The starting design is a 69-residue minibinder that rests a helix, a central loop and its C-terminal tail against a glycoside hydrolase family 16 protein from Rhizobium.

Target sequence: MSHSPLKAFATGLLFVSFGAQAWAAEETVTLPVSSKPATATCQPATATGDVPDVHLTRTFFDNFDKLDLSDKKWTPHYDGDYSWMTKRTLQGNKEQEIYVDPGYKGQGQTPVGINPFKIKDGVLSIIGERTPDQFKQALYNYQFTSGVLTTRQSFSQTYGYFEMRAKIPAGKGLWPAFWLLPTDKNKWPPELDILEVVGQQSDKMVMTAHWKAGGTGAYQHSGCRVPFAQATTGFHTFGVLWQPDRLTWYIDRKPVQVLTTPPGYDIPMYMIVNLAIGGKMVGVADAETPLPAAFQIDKIAAYQIDGLPHPGANK

Starting binder sequence: MKIVSVEDISIEEFFKVLEKFHKIYDDVEYDDLGFPKLADGLYMTDDGIDFEDPDTGITYVFPFSMFRF

The predicted pose of the binder on its target:
């Protein structure tokens, strides 16, 4: 249970102590790249060793020993131009949750005091719940509360490797996600979805890129449903390597999907992690949705590609 | 005729317009990743998705910030 060149102690195994030191030791990473040619539609990927590995240096790291929203490393709402609701759900997606934090008042006079974020033993849980009846009117009659965290105010990067280690919740209507958006809100698409899961199909990982054809034309997207049944029973890493000419998705640092980098993927993007409840992709959440539900995350990290200049790293 | 961002209307009007928007959006075909195949009355623009309300003739702009995954 414990690894070893460690610390106060006696040996033995330990995830507890060795996990923390393992995270500290990952300031650099070497990653295999798929040898399969990238195309305009998603392709299954595996590494073959014919393409040189990519060397990576860490530019962002959170192991969730704590979460202090006042330092703005994580912002608990989307970035939108209106103050009333667009920061707190995505209405165009028919999402049924409203994203909250302890200071959020909704349309009421006082904070509702719901905290969807819990830290325990280096694990962040983003908690989806049924809205308590006393707060439904203040929360625009949304039937579910949940959480979102973004790096919009703290970190964005063009190109690189972005990774989350997580255990995925299962159940009807649950929609956990880890994804990237441009810091320029007028530039959507692009959008790079590292992981989305349909909670009632939790053995499939949805990994998608969104763009405009030719950079200015019609909206396009490409993604595959990658089989991975272990996502809900243990912690695994889910990542994307964003290069100027290809996108490679990874589960447990093995390539699983590749796509030619779409037009417009040359601007800084920030990270988002959320648990949505109900919507176009996952269908209606209802009384059978297993709540409370937890999206459990013990690490998020980003890395720059060694030898590749990229403006706007580390903001 | 008249173009209005949903950013600029009252909450009550917004939820009424949103309900009409979703009625049309529910009638469009969706691909197997859950994305709409846009149809009459819904138009992708540089600023968002335009929804032409057939009852009033007002075109509402839904900004892209409302549609992300």
């Amino acid at each position: 249970m414990s690894h070893s060149p460690l610390k106060a102690f006696a040996t033995g195994l330990l995830f507890v102590s060795f996990g923390a030191q393992a995270w500290a030791a990952e300031e650099t990473v070497t990653l295999p790249v798929s040898s399969k040619p990238a195309t305009a539609t998603c392709q299954p990927a595996t590494a073959t060793g014919d393409v040189p590995d990519v060397h990576l240096t860490r530019t962002f790291f959170d192991n969730f020993d704590k979460l202090d929203l006042s330092d703005k490393k994580w912002t608990p709402h989307y970035d939108g131009d209106y103050s009333w609701m667009t920061k707190r759900t995505l209405q165009g997606n028919k999402e049924q949750e409203i994203y909250v934090d302890p200071g959020y008042k909704g349309q009421g006079q006082t904070p509702v005091g719901i905290n969807p974020f819990k830290i325990k033993d280096g694990v962040l849980s983003i908690i989806g719940e049924r809205t308590p009846d006393q707060f439904k009117q203040a929360l625009y009659n949304y039937q579910f509360t949940s959480g979102v965290l973004t790096t919009r105010q703290s970190f964005s990067q063009t190109y690189g490797y972005f990774e989350m280690r997580a255990k995925i919740p299962a159940g009807k209507g649950l929609w956990p996600a880890f994804w990237l958006l441009p810091t320029d809100k007028n530039k959507w698409p692009p959008e790079l979805d590292i992981l989305e899961v349909v909670g009632q199909q939790s053995d499939k990982m949805v990994m998608t890129a969104h763009w405009k054809a030719g950079g200015t034309g019609a909206y396009q997207h490409s993604g595959c449903r990658v089989p991975f049944a272990q996502a809900t029973t243990g912690f695994h890493t889910f990542g994307v390597l964003w290069q100027p000419d290809r996108l490679t998705w990874y589960i447990d640092r093995k390539p699983v999907q590749v796509l030619t980098t779409p037009p417009g993927y040359d601007i800084p993007m920030y990270m988002i992690v959320n648990l949505a409840i109900g919507g176009k992709m996952v269908g209606v959440a209802d009384a059978e949705t297993p709540l409370p539900a937890a999206f459990q995350i013990d690490k998020i990290a980003a890395y720059q590609i060694d030898g590749l200049p990229h403006p706007g790293a580390n903001k | 005729m008249k173009i209005v961002s949903v950013e600029d209307i009252s909450i009550e009007e917004f939820f009424k317009v949103l309900e009409k928007f979703h009625k049309i959006y529910d009638d469009v075909e969706y691909d197997d990743l859950g994305f709409p195949k846009l149809a009459d009355g819904l138009y992708m623009t540089d600023d968002g998705i335009d929804f032409e309300d057939p009852d009033t003739g007002i075109t509402y702009v839904f900004p892209f910030s409302m549609f992300r995954f």

The binder's helix lies across target W84, Q91 and K94. Its central loop, around positions 30 to 35, meets target H210, H221 and K280, while its tail hydrogen-bonds to target G92 and N93 and reaches W179, L181 and W188. Residues numbered above 69 always belong to the target. All structures and effects on binding described here are computed predictions, not measurements.

The first variant, L18A/R68M, is predicted to impair binding. In the starting design, helix residue L18 rests on target Q91, and R68 in the tail lies against W179 and L181. Both replacements offer less surface, but the variant cannot be placed reliably, so neither can be singled out.

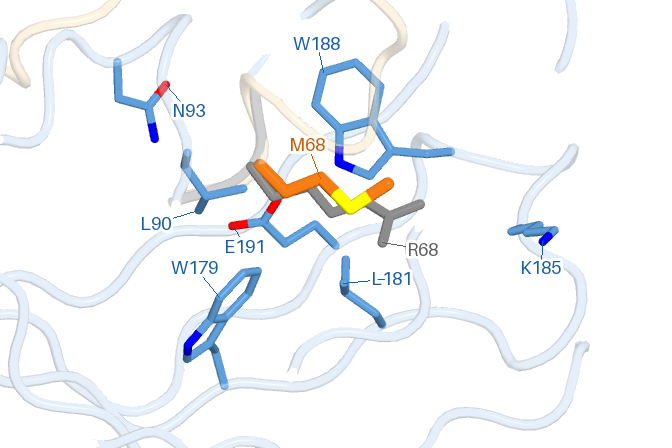
R68M near target N93, W179 and L181, with the old side chain in gray, the new one in orange and target residues in blue. Here and below, any dashes link polar atoms that lie close in one sampled model; only those that persist from model to model count as bonds in the text.

With I11K/Y30L/F35Y/M66L, predicted affinity increases greatly. The clearest change is in the central loop, where Y35 keeps the ring packing against target H210 and H221 and adds hydrogen bonds to E196 and T208. A hydroxyl plausibly suits this partly polar site, although the four effects cannot be separated. K11 still touches W84 and Y140, L30 still meets K280, and L66 keeps the methionine's contacts. This variant becomes the working design.

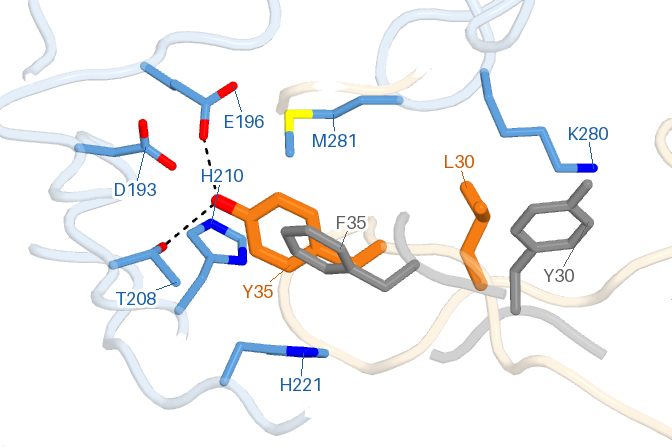
F35Y and Y30L among target E196, T208, H210, H221 and K280.

D31N/L33Y is predicted to destabilize the complex severely. In the working design, D31 hydrogen-bonds to target H221 and L33 sits against the strand at G223 and C224. Losing the charge or adding a bulky ring could upset this fit, but no dependable pose emerges to show how.

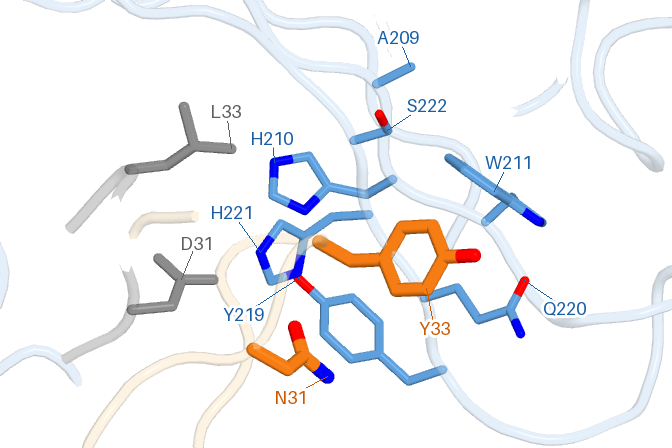
L33Y and D31N, overlaid on the working design's pose, near target Y219, Q220 and H221.

L33R alone sharply decreases predicted affinity. The arginine keeps touching target G223 and gains hydrogen bonds to that residue's backbone and, through its own backbone, to R225, but the packing on C224 is gone. This spot seems to prefer a compact nonpolar side chain to a longer one, even one bringing extra hydrogen bonds.

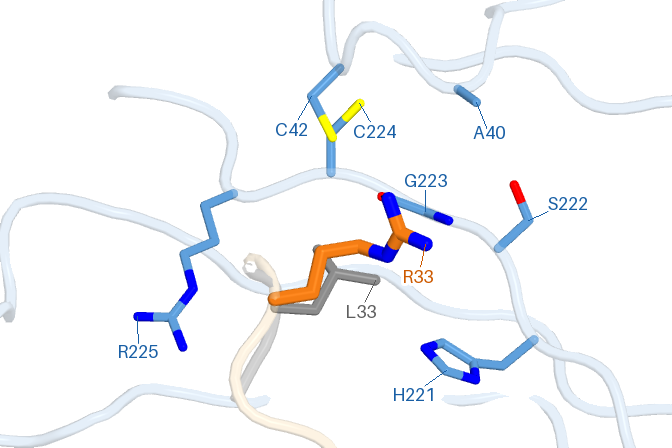
L33R beside target G223, C224 and R225.

L30A/Y35E is predicted to impair binding badly. A30 no longer holds steady contact with target K280. E35 still lies against H210 and H221, but it loses the tyrosine's hydrogen bonds and brings a negative charge close to D193 and E196. Repulsion from these acids probably adds to the cost of the lost packing.

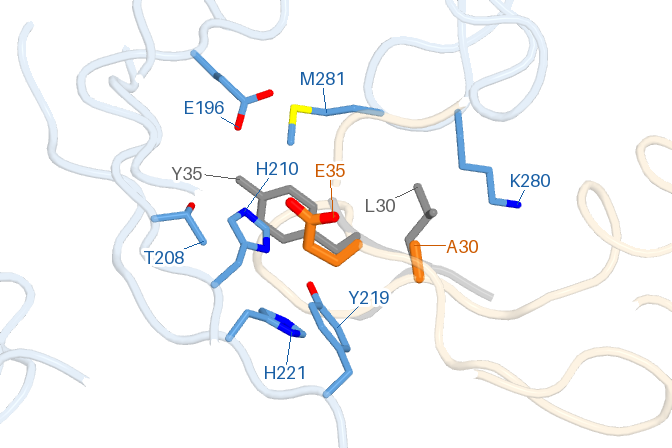
Y35E and L30A with target E196, T208, H210 and K280.

Restoring the tail's methionine with L66M leaves predicted affinity about the same. Either side chain rests on target T86 and Q91, and the backbone-to-backbone hydrogen bond with G92 persists, as might be expected for nonpolar residues of similar size. The working design keeps L66.

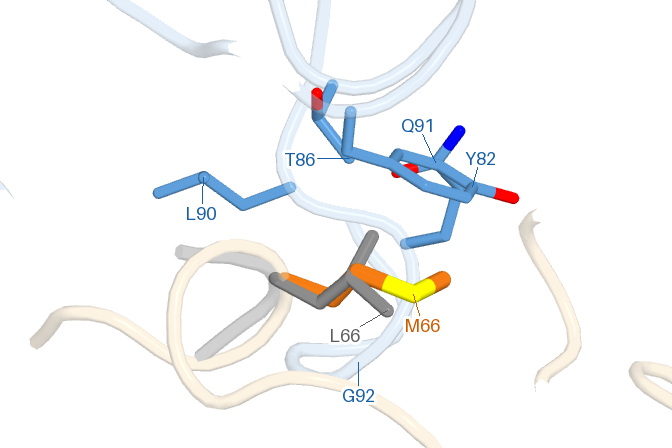
L66M next to target T86, Q91 and G92.

Predicted affinity decreases with F64D/R68E, which puts two acids in the tail. D64 still touches target W188, and E68 still lies on W179, L181 and W188, but position 68 loses its backbone hydrogen bond to N93. Carboxylates are costly to remove from water and are probably poor partners for this largely aromatic surface.

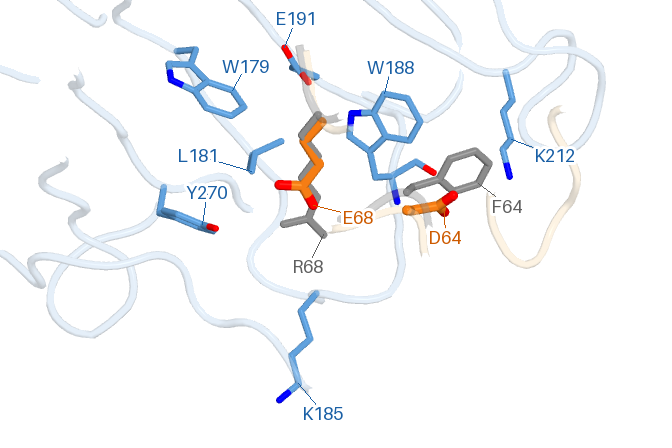
R68E and F64D against target W179, L181 and W188.

G34P/D46E/F64N/L66D is predicted to destabilize the complex greatly. Beforehand, G34 only grazes target M281 and D46 only grazes K212 and T216, whereas F64 leans on W188 and L66 on T86 and Q91. Polar replacements may spoil that tail packing, and proline may strain the central loop, but the variant has no reliable placement in which to check either idea.

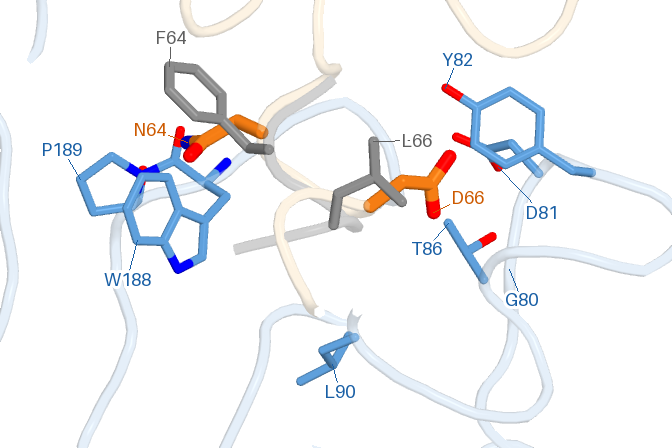
L66D and F64N, superimposed on the working design's pose, near target T86, L90 and W188.

For F15L/L33F, predicted affinity decreases steeply. L15 in the helix still contacts target W84, and F33 keeps G223 and C224 while adding a backbone hydrogen bond to R225. Binder L66 slips off Q91, but these modest contact changes do not explain so large a drop.

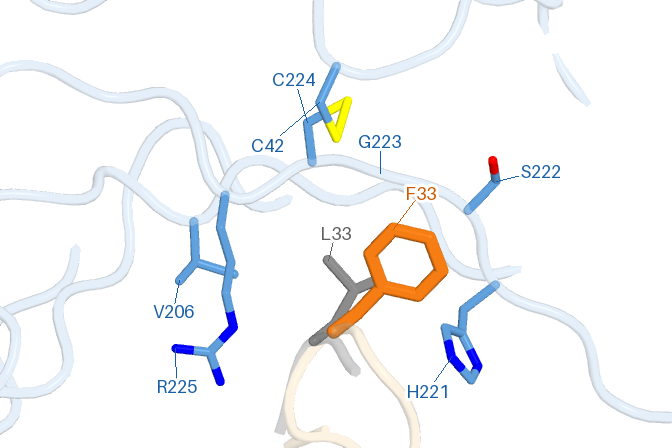
L33F along target G223, C224 and R225.

D31N/G34W is predicted to impair binding heavily. N31 gives up the hydrogen bond to target H221, and W34 settles on A218, whereas the glycine lay near M281. Binder L33 moves from G223 and C224 to Y219, and Y35 loses its bond to E196. Together the mutations appear to pull the central loop out of its seat.

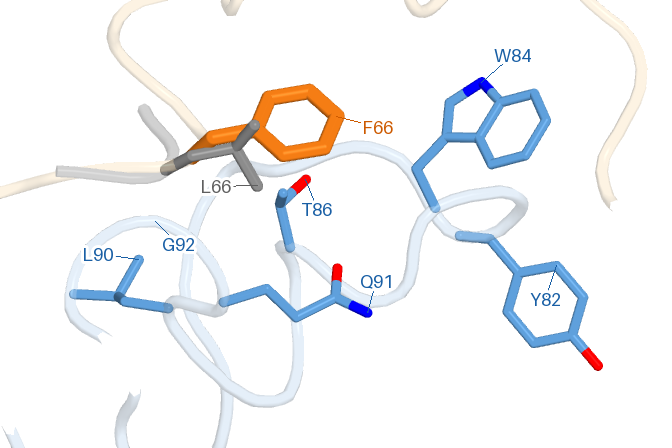
G34W and D31N near target A218, Y219 and H221, with the earlier binder overlaid on the new pose.

Y25W, in the helix, is predicted to stabilize the complex. The tyrosine lies against target K94 and K280. Tryptophan keeps the packing and backbone hydrogen bond with K280, trades K94 for G92 and N93, and hydrogen-bonds to the G92 backbone. Its larger ring and NH donor likely help it bridge the two parts of the site. W25 joins the working design.

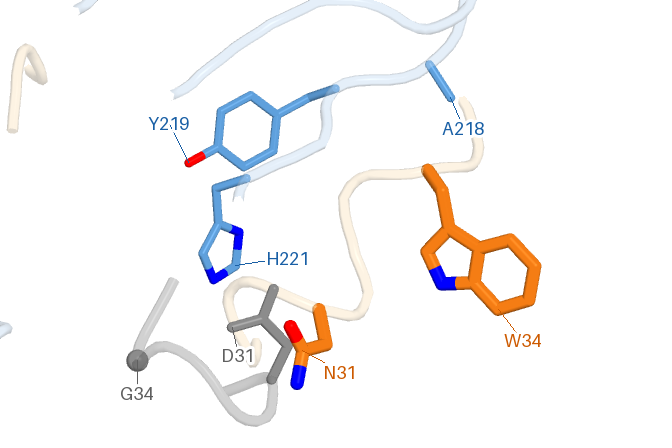

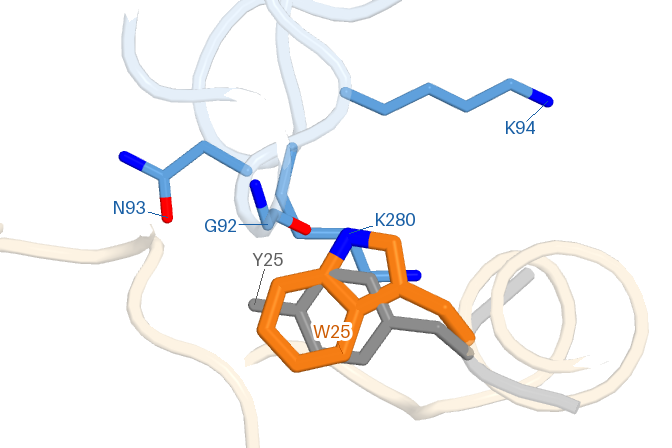

Y25W among target G92, N93, K94 and K280.

P36V brings a large decrease in predicted affinity. P36 only brushes target K280, so direct contact explains little, and the variant's position on the target is uncertain. Proline restricts the backbone and may hold the central loop in the shape that presents its neighbour Y35.

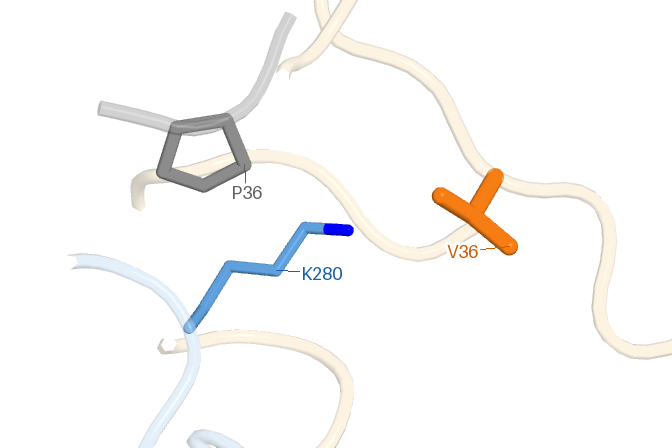
P36V, overlaid on the working design's pose, beside target K280.

F21N/D31L/L33Y/F67L is predicted to impair binding severely. It removes the rings of F21 and F67, which both rest on target G92, takes away the group that hydrogen-bonds to H221, and enlarges the residue lying along S222, G223 and C224. Without a trustworthy pose, the damage cannot be traced to any one mutation.

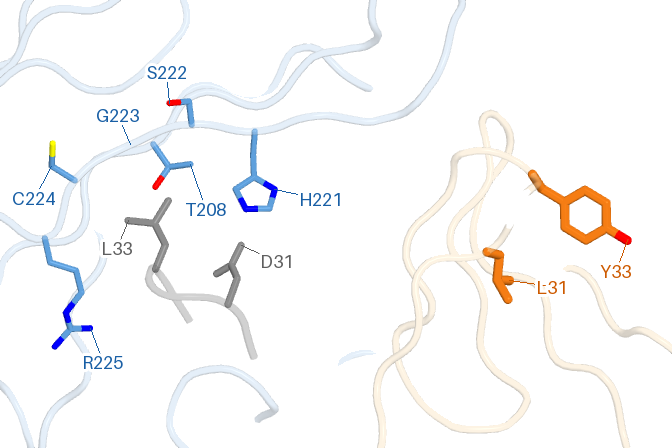
L33Y and D31L, superimposed on the working design's pose, along target H221, G223 and C224.

E7F/R68Y is predicted to improve binding. F7, just ahead of the helix, keeps target Y82 and also reaches T86. Y68 retains the arginine's contacts with W179, L181 and W188 and its backbone bond to N93, and adds L90. Elsewhere, binder H22 gains a hydrogen bond to the G92 backbone and D46 forms a salt bridge with K212. Rings plausibly suit these aromatic patches better than charged groups, though neither mutation is tested alone. Both enter the working design.

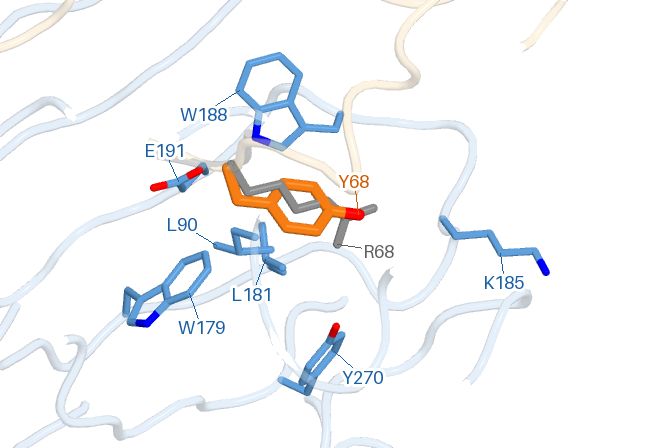
R68Y with target L90, W179, L181 and W188.

With K11E/W25Y/L33F/L66F, predicted affinity decreases sharply. K11 lies on target W84 and hydrogen-bonds to Q107, whereas E11 only skims W84 and M85. Y25 lacks the tryptophan's bond to G92, and F66 loses a backbone bond to N93. F33 keeps its strand contacts and adds H221. The lost helix contacts may contribute, as may the larger residue at 33.

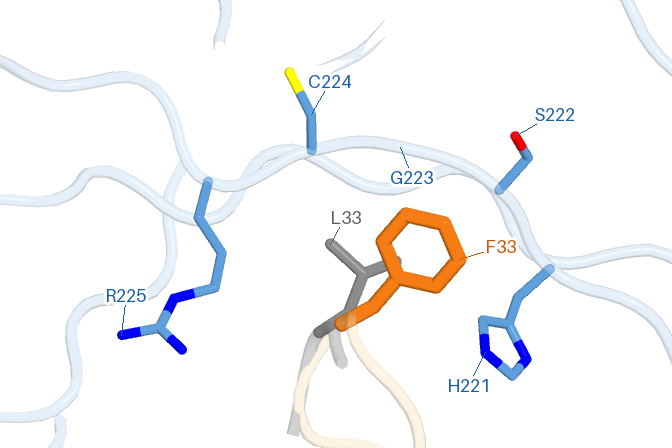
L33F against target H221, G223 and C224.

The best design overall carries E7F/I11K/Y25W/Y30L/F35Y/M66L/R68Y. Its interface is modelled with confidence, and its predicted affinity is far above that of the start.

Final binder sequence: MKIVSVFDISKEEFFKVLEKFHKIWDDVELDDLGYPKLADGLYMTDDGIDFEDPDTGITYVFPFSLFYF

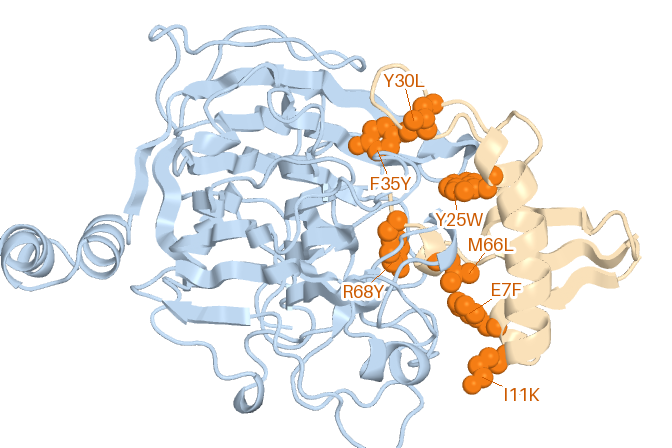
The whole final complex, with the target in pale blue, the binder in pale orange and side chains that differ from the start as orange spheres.

The predictions favor a binder that meets this target with aromatic side chains from helix, central loop and tail. The best-isolated gain is tryptophan at 25, spanning target G92, N93 and K280. Tyrosine at 35, bonding to E196 and T208, tyrosine at 68, on W179, L181 and W188, and phenylalanine at 7, on Y82, are supported only in combinations, as are K11 and L30. The central loop does best with D31, L33, G34 and P36 intact, while position 66 accepts leucine, methionine or phenylalanine. The predictions disfavor residues larger than leucine at 33, valine in place of the proline at 36, and combinations that put acids beside target D193 and E196 or against its tryptophans.